# Reshaping a nanobody against an Aeropyrum ABM domain protein

The target is an ABM domain-containing protein from Aeropyrum, and the binder is a nanobody. Every structure and outcome described here is a computed prediction, untested in the laboratory.

Target sequence: MAFAIANYIRAETPEAFDKVIEAFTGRAGLVERMEGFRSLQVLANRDRLEVVVITVWESREHFERWVESREFEEAHKRARRRRLEGTTSEGVEYEVLDFTCRG

Starting nanobody: QVQLQESGGGLVQAGGSLRLSCAASEHTDGIQLAGWFRQAPGKEREFVAAINLYSGRTYYADSVKGRFTISRDNAKRTQYLQMSSLKPEDTAVYYCAAAHINYRERKDSQFRYWGQGTQVTVSS

Co-folded model of the target and the binder:
């Protein structure tokens, strides 16, 4: 069953928010290389100082392999070096529902 | 592979205090959340406390708020659970745990790494 996780990143100041945006602009694309990866969306809301990072996977097991990988560790090492001041994040898991509009 | 080892469990009288320690075998930048769970006989393992290793933010189950304090020494790769005002209902095996994601729910299924557990017994 397809699996999604949303990471809600909240910044305390507009300056911290801008640094989060900048970090995604320069990212190395490590998650896209993982087996079972389906998509990545990065959503930004400046009024809320919030960035939501959504990844979708073929299964929860594929996501678990990603978080245990060296690629994940490397991505977090870079993120820590760039943008931990004045931000928090929370992860929430979702089941992906198939929705088809009748045409 | 990260291995976790608890210490500091034991027998204590109600109203007493105890400090649990949990050491990790190695550091990894991929682990975001360090925490404690407990399991009383015949019950499901339940969340007790967690600390975000990046922000330092702490989280507590309602049943332990104000009595327990979690802390972390990143240089020693060790988390601590200071337990005060202990009650007989705190009697359980306490497990340290770690997760790659700072999960909002902090369910036991979301933590990837676990220690072997240390017994805490609170006598009345």

Residues are numbered sequentially along each chain, without an antibody numbering scheme.

The starting design sits across helices and strands of the target, mostly through its third binding loop, CDR3. There, Ile101 rests against the target's hydrophobic Ile5, Phe63, Val67 and Phe72, while His100 hydrogen-bonds to the backbone of target Val67. Binder Asn102 and Arg104 pair with the backbone of target Gly91, and Tyr103 lies against target Ile5 and Glu93. Binder Arg104, Gln110 and Arg112 engage target Glu90, Glu93 and Glu68, respectively. CDR1 and CDR2 meet the helix carrying target Glu73, His76, Lys77 and Arg80.

All changes are in the nanobody. Each mutant is built from, and compared with, the best design so far, called the current lead.

## Tyr103His

Tyr103His makes the nanobody far less likely to bind, by the model. Histidine hydrogen-bonds to target Glu93 but no longer reaches target Ile5, and binder Gln110 loses its hold on Glu93. Binder Gln32 also loses its hydrogen bond to target His76. The smaller, more polar ring probably covers the hydrophobic surface poorly and may compete with Gln110.

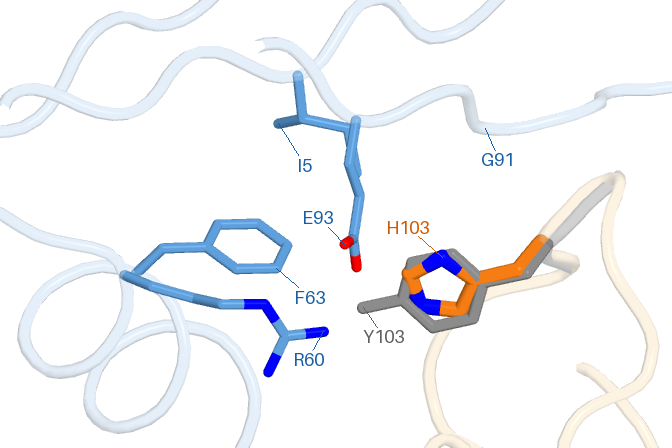
Tyr103His near target Ile5, Phe63 and Glu93, with the old side chain gray, the new one orange and target residues blue. Here and below, any dashes link polar atoms that lie close in one sampled model; the text counts only contacts that most of the models share.

## Thr28His/His100Val/Arg104Tyr

This mutant is predicted to weaken binding severely, and the model cannot place it reliably. It removes the side chains that hydrogen-bond to target Glu73 and the Val67 backbone, along with the salt bridge to target Glu90. Any of these losses could contribute.

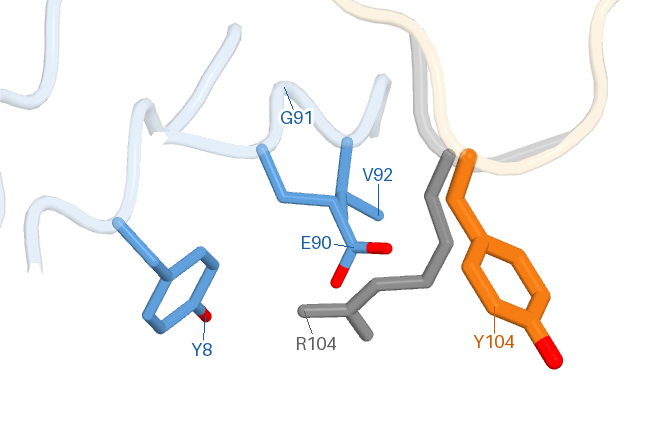
Arg104Tyr beside target Tyr8, Glu90, Gly91 and Val92.

## Thr28Ser/Gly30Ser/Arg104Trp

With these changes the nanobody is much less likely to bind, by the model, and its position is uncertain. As in the previous mutant, an uncharged ring replaces the arginine paired with target Glu90. That makes position 104 a suspect, although both mutants also alter CDR1.

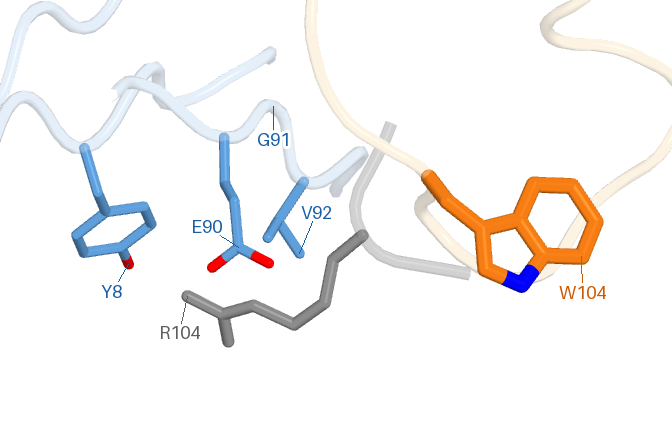
Arg104Trp, laid onto the earlier design's pose, near target Tyr8, Glu90, Gly91 and Val92.

## Tyr113Asp

Tyr113Asp is predicted to weaken binding greatly, leaving no dependable arrangement of the complex. The tyrosine only grazes target Glu68, so lost contact explains little. A negative charge beside that glutamate may instead be repelled.

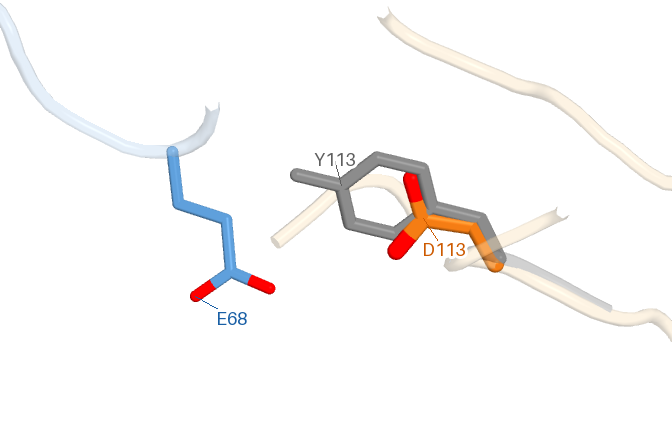
Tyr113Asp, laid onto the earlier design's pose, beside target Glu68.

## Gly30Ile/His100Arg/Arg112His

Predicted binding is about unchanged by this combination. Binder Ile30 settles against target Glu73 and His76, and Arg100 keeps the bond to the target's Val67 backbone while adding a salt bridge to Glu73. However, binder His112 gives up the salt bridge to target Glu68, and Thr28, Asp29 and Gln32 lose contacts with the helix. Gains and losses appear to cancel, and the starting design remains the current lead.

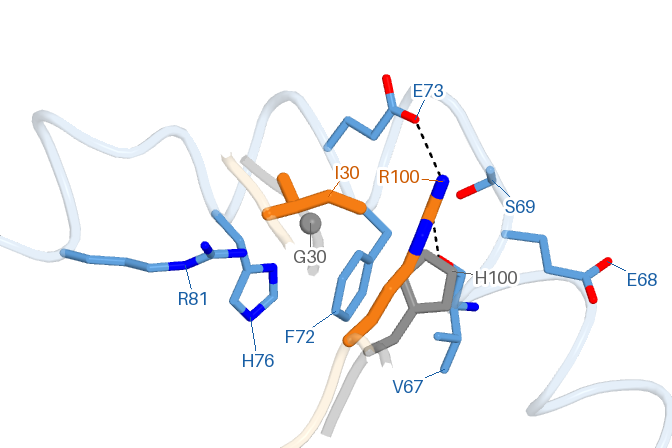
His100Arg and Gly30Ile near target Val67, Glu68, Phe72, Glu73 and His76.

## Leu53Gly/His100Ile/Ile101Phe

This mutant is about as likely to bind as the current lead, by the model, and is not kept. Binder Ile100 still touches target Val67 and Glu68 but cannot make histidine's hydrogen bond. Phe101 stays against target Ile5, Phe63 and Val67, suggesting that this patch accepts a ring. Gly53 gives up only a marginal contact with target Arg80, while CDR1 loses several contacts.

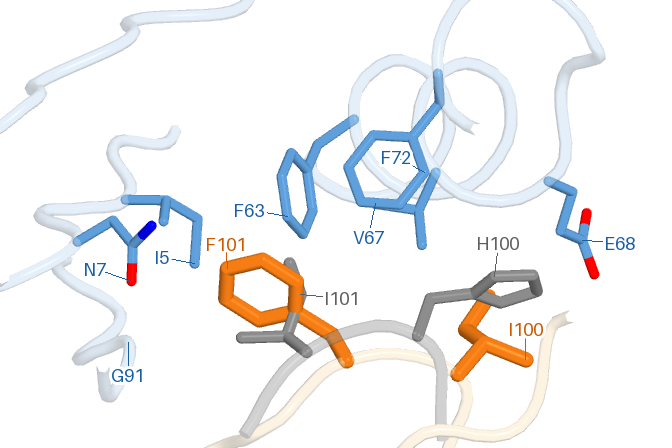
Ile101Phe and His100Ile among target Ile5, Phe63, Val67, Glu68 and Phe72.

## Ser109Val

A large loss of binding is predicted for Ser109Val, and the model finds no convincing placement. The serine merely brushes target Arg60, so the contacts do not explain the result. A branched side chain might disturb the shape of CDR3.

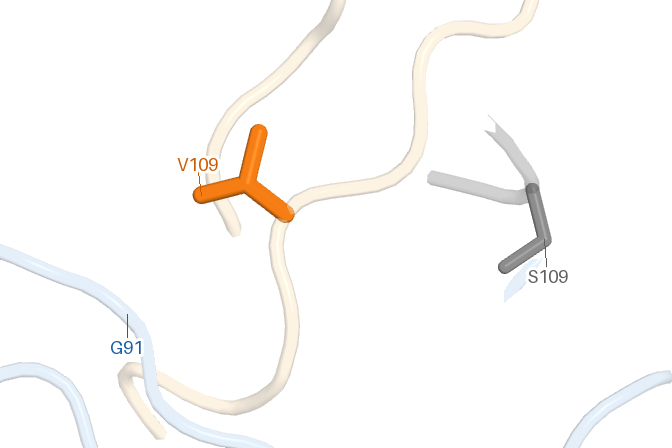
Ser109Val, laid onto the earlier design's pose, with target Gly91.

## Thr28Asn

Thr28Asn is predicted to strengthen binding and becomes the current lead. Asparagine rests against target Glu73 without threonine's hydrogen bond. Its neighbour Asp29, however, gains backbone hydrogen bonds to target Glu73 and Arg80, and packs against Arg80. The benefit seems to come from reseating CDR1 along the helix.

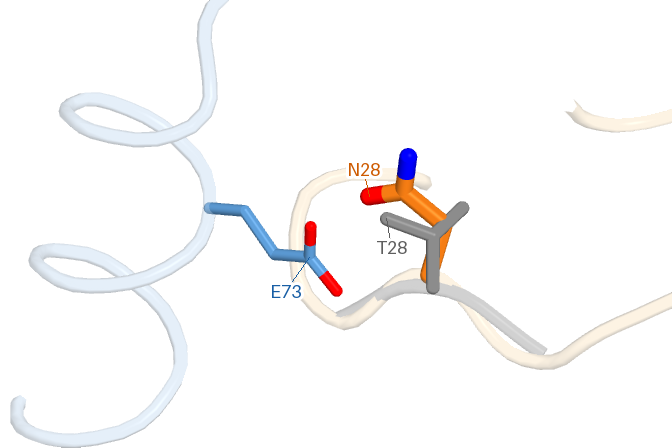
Thr28Asn beside target Glu73.

## Gly30Ile

On its own, Gly30Ile makes the current lead less likely to bind, by the model. Isoleucine presses against target Phe72, Glu73 and His76, which glycine scarcely reaches. Meanwhile binder Asp29 loses its backbone bond to Glu73 and its salt bridge to target Arg80. Added bulk may displace a neighbour whose contacts are worth more.

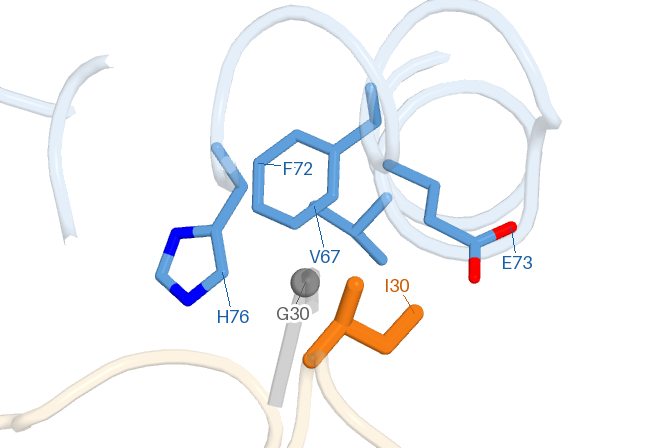
Gly30Ile near target Val67, Phe72, Glu73 and His76.

## Tyr103Phe/Gln110Arg/Arg112Tyr

Together these changes are predicted to weaken binding sharply. Binder Phe103 reaches target Ile5 and Phe63, but Ile101 loses both. Arg110 forms a salt bridge with target Glu93 yet comes close to the like-charged target Arg60. Tyr112 touches target Val67 but cannot keep the lead's salt bridges to Glu64 and Glu68. Poorer charge matching is a plausible cause, though no change is isolated.

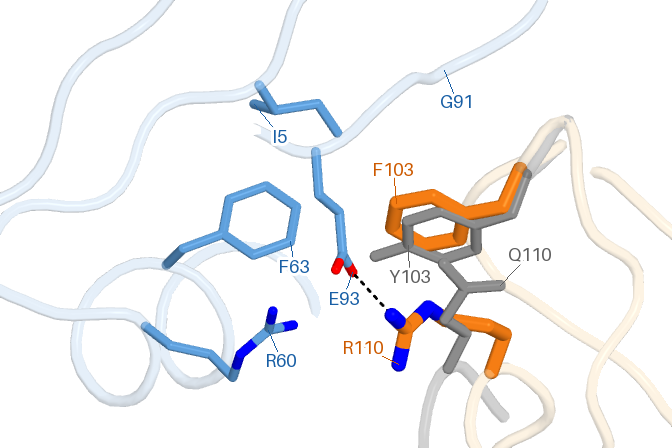
Tyr103Phe and Gln110Arg near target Ile5, Arg60, Phe63 and Glu93.

## Ser55Thr

Ser55Thr leaves predicted binding essentially as it was and is not adopted. The added methyl group brings only a glancing contact with target Thr87. Binder Gln32 gains a hydrogen bond to target Ser89, while Asp29 and Tyr54 lose theirs to target Arg80, apparently an even trade.

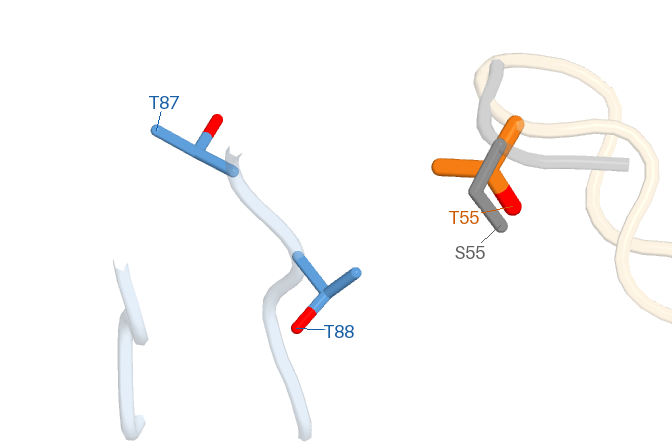
Ser55Thr beside target Thr87 and Thr88.

## Ile101Tyr

By the model, Ile101Tyr is neither more nor less likely to bind, so the current lead stands. Tyrosine keeps target Ile5, Phe63 and Phe72 and exchanges Val67 for Asn7. As with phenylalanine earlier, the patch seems to accommodate an aromatic side chain without rewarding it.

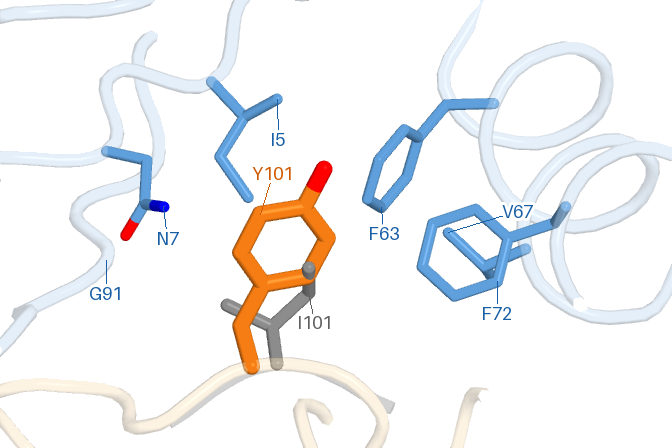
Ile101Tyr among target Ile5, Asn7, Phe63, Val67 and Phe72.

## Gly30Ala/Gln32Phe/Tyr54Phe

This trio is predicted to weaken binding. Binder Ala30 touches target Phe72 and Glu73, Phe32 stays against His76, and Phe54 adds contact with Leu84. But Phe54 lacks the hydroxyl that bonded to target Arg80, and binder Asp29 loses its salt bridge to that arginine. Greasy contact may be a poor substitute for polar partners here.

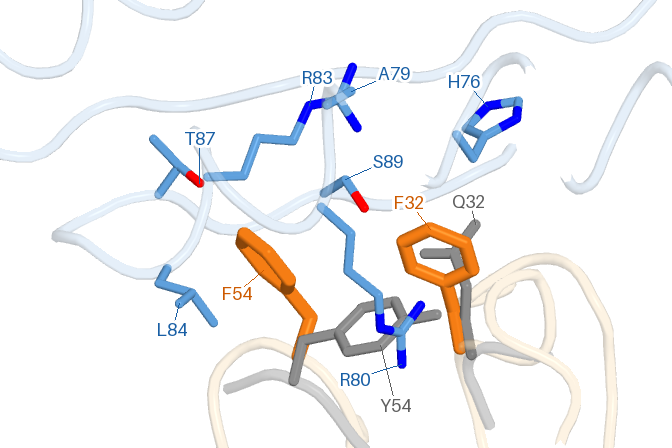
Tyr54Phe and Gln32Phe near target His76, Arg80, Arg83 and Leu84.

## Asn52Asp

With Asn52Asp the nanobody is more likely to bind, by the model, and this mutant becomes the current lead. The aspartate only just reaches target Ser89, where asparagine had no lasting contact. Binder Gln32 gains a hydrogen bond to Ser89, while Tyr54 loses its bond to target Arg80. Similar shifts brought no gain in Ser55Thr, so the contacts leave the improvement unexplained. Negative charge may suit the arginine-rich surface facing CDR2.

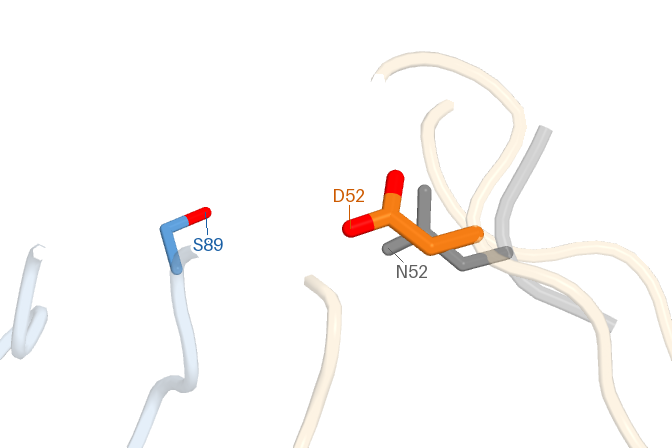
Asn52Asp beside target Ser89.

## Tyr54Asp/Arg57Ser/Asp108Glu

These changes are predicted to strengthen binding further, and all are carried forward. Where tyrosine simply lay against target Arg80, binder Asp54 forms salt bridges with Arg80 and Arg83 and a hydrogen bond to His76. Binder Asp29 also gains a backbone bond to His76. Ser57, like the arginine before it, only skims target Thr88, and position 108 remains without a stable contact. Charge pairing by Asp54 is the likeliest explanation, but it is not tested alone.

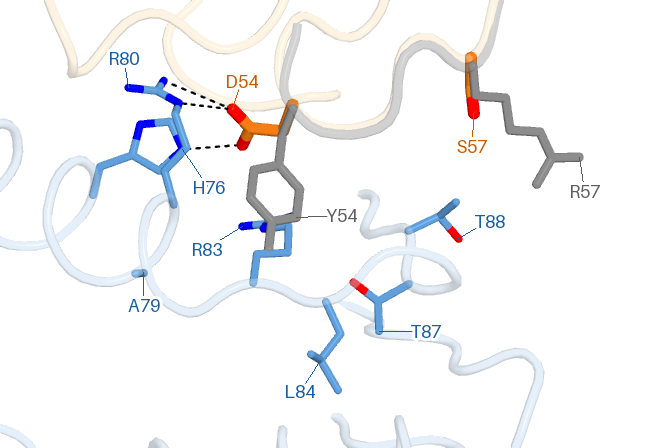
Tyr54Asp and Arg57Ser near target His76, Arg80, Arg83 and Thr88.

## His27Arg

His27Arg makes no appreciable difference to predicted binding and is set aside. Histidine has only a faint contact with target Glu73, and arginine ends up near the like-charged target Arg80. This peripheral position may have enough freedom to tolerate the mismatch.

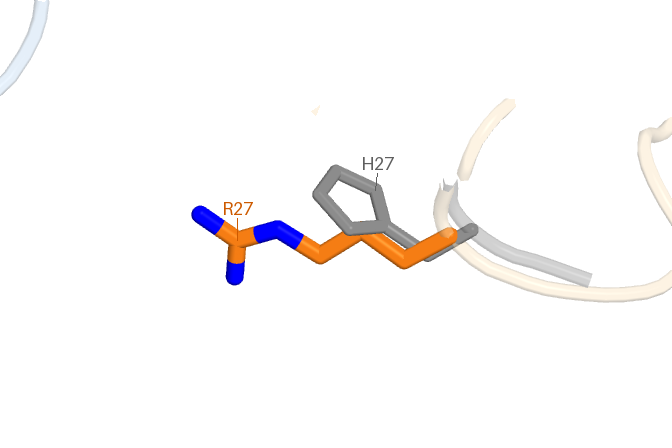
His27Arg, with no target residue close enough to be drawn.

## Tyr113Arg

The model rates Tyr113Arg about as likely to bind as the current lead, which is retained. Arginine adds a salt bridge to target Glu68, but binder Ile101 slips away from target Phe63 and Val67. Together with Tyr113Asp, this suggests that the position tolerates positive charge much better than negative, although an extra salt bridge need not help.

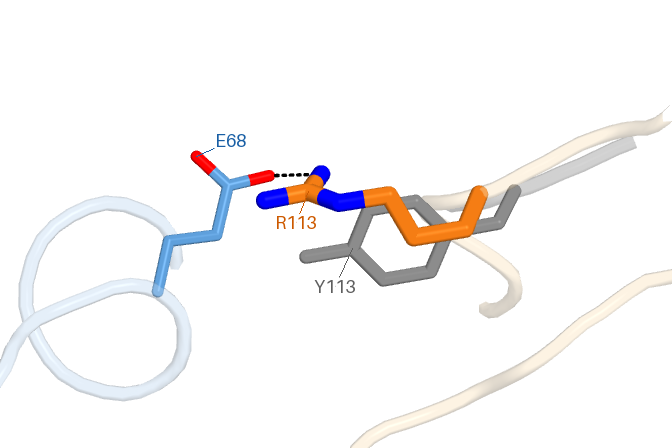
Tyr113Arg beside target Glu68.

## Asn28Tyr/Asp52Asn/Ser109Pro

Binding is predicted to be far weaker for this mutant, which the model cannot position with confidence. The original side chains make only slight contact with target Glu73, Ser89 and Arg60, respectively. The mutant undoes the gain at position 52, replaces the favorable Asn28 and puts a rigid proline where valine was poorly tolerated. Altered loop shapes are possible, but the contributions cannot be separated.

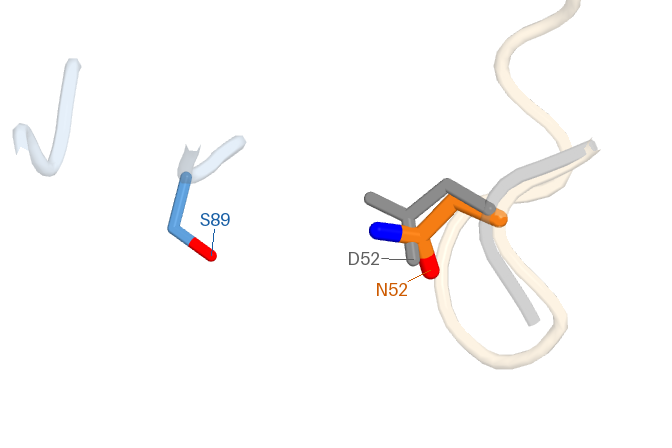
Asp52Asn, laid onto the earlier design's pose, beside target Ser89.

## Asn102Phe

Asn102Phe leaves the nanobody much less likely to bind, by the model. Phenylalanine keeps the backbone pairing with target Gly91 and lies against Glu90, but loses the hydrogen bond to the backbone of target Ser89. The strand edge appears to need a compact polar partner.

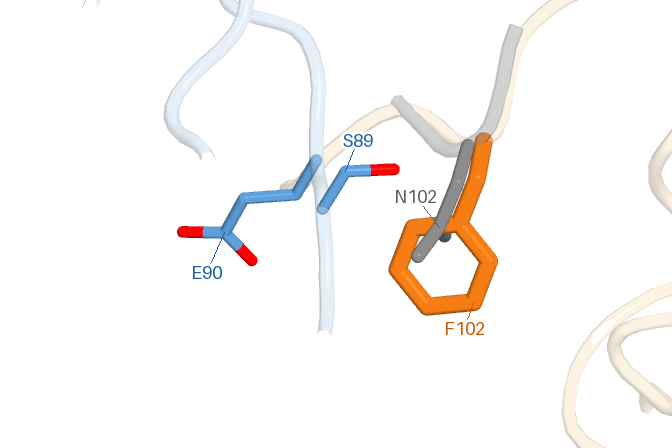
Asn102Phe beside target Ser89 and Glu90.

## The resulting design and what the target wants

The best design carries Thr28Asn/Asn52Asp/Tyr54Asp/Arg57Ser/Asp108Glu. It is far more likely to bind than the starting nanobody, by the model, and its interface is predicted with confidence.

Final nanobody: QVQLQESGGGLVQAGGSLRLSCAASEHNDGIQLAGWFRQAPGKEREFVAAIDLDSGSTYYADSVKGRFTISRDNAKRTQYLQMSSLKPEDTAVYYCAAAHINYRERKESQFRYWGQGTQVTVSS

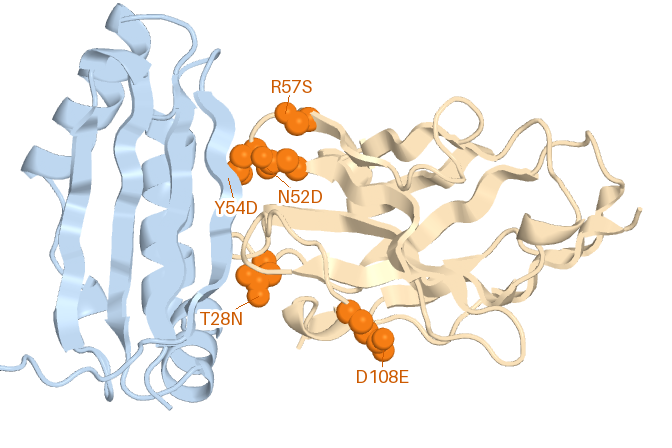
The final complex, with the target pale blue, the binder pale orange and side chains that differ from the start as orange spheres.

The predictions favor keeping the core of CDR3. Binder position 101 needs a hydrophobic or aromatic side chain against target Ile5, Phe63 and Val67, while position 100 is more permissive. Asn102 supplies a hydrogen bond to the strand edge, and Tyr103 is preferred to histidine. Arg104, Gln110 and Arg112 suit the target's Glu90, Glu93 and Glu64/Glu68, respectively, though they were changed only in combinations.

Toward target His76, Arg80 and Arg83, the predictions favor acidic and polar side chains. Binder Asp29 and Asp54 make the salt bridges, with Asn28 and Asp52 apparently helping indirectly.

They disfavor phenylalanine at binder position 102, aspartate at 113 and replacing Ser109, despite its slight contact. Glycine is the safest choice at 30, where added packing came at the expense of Asp29's contacts.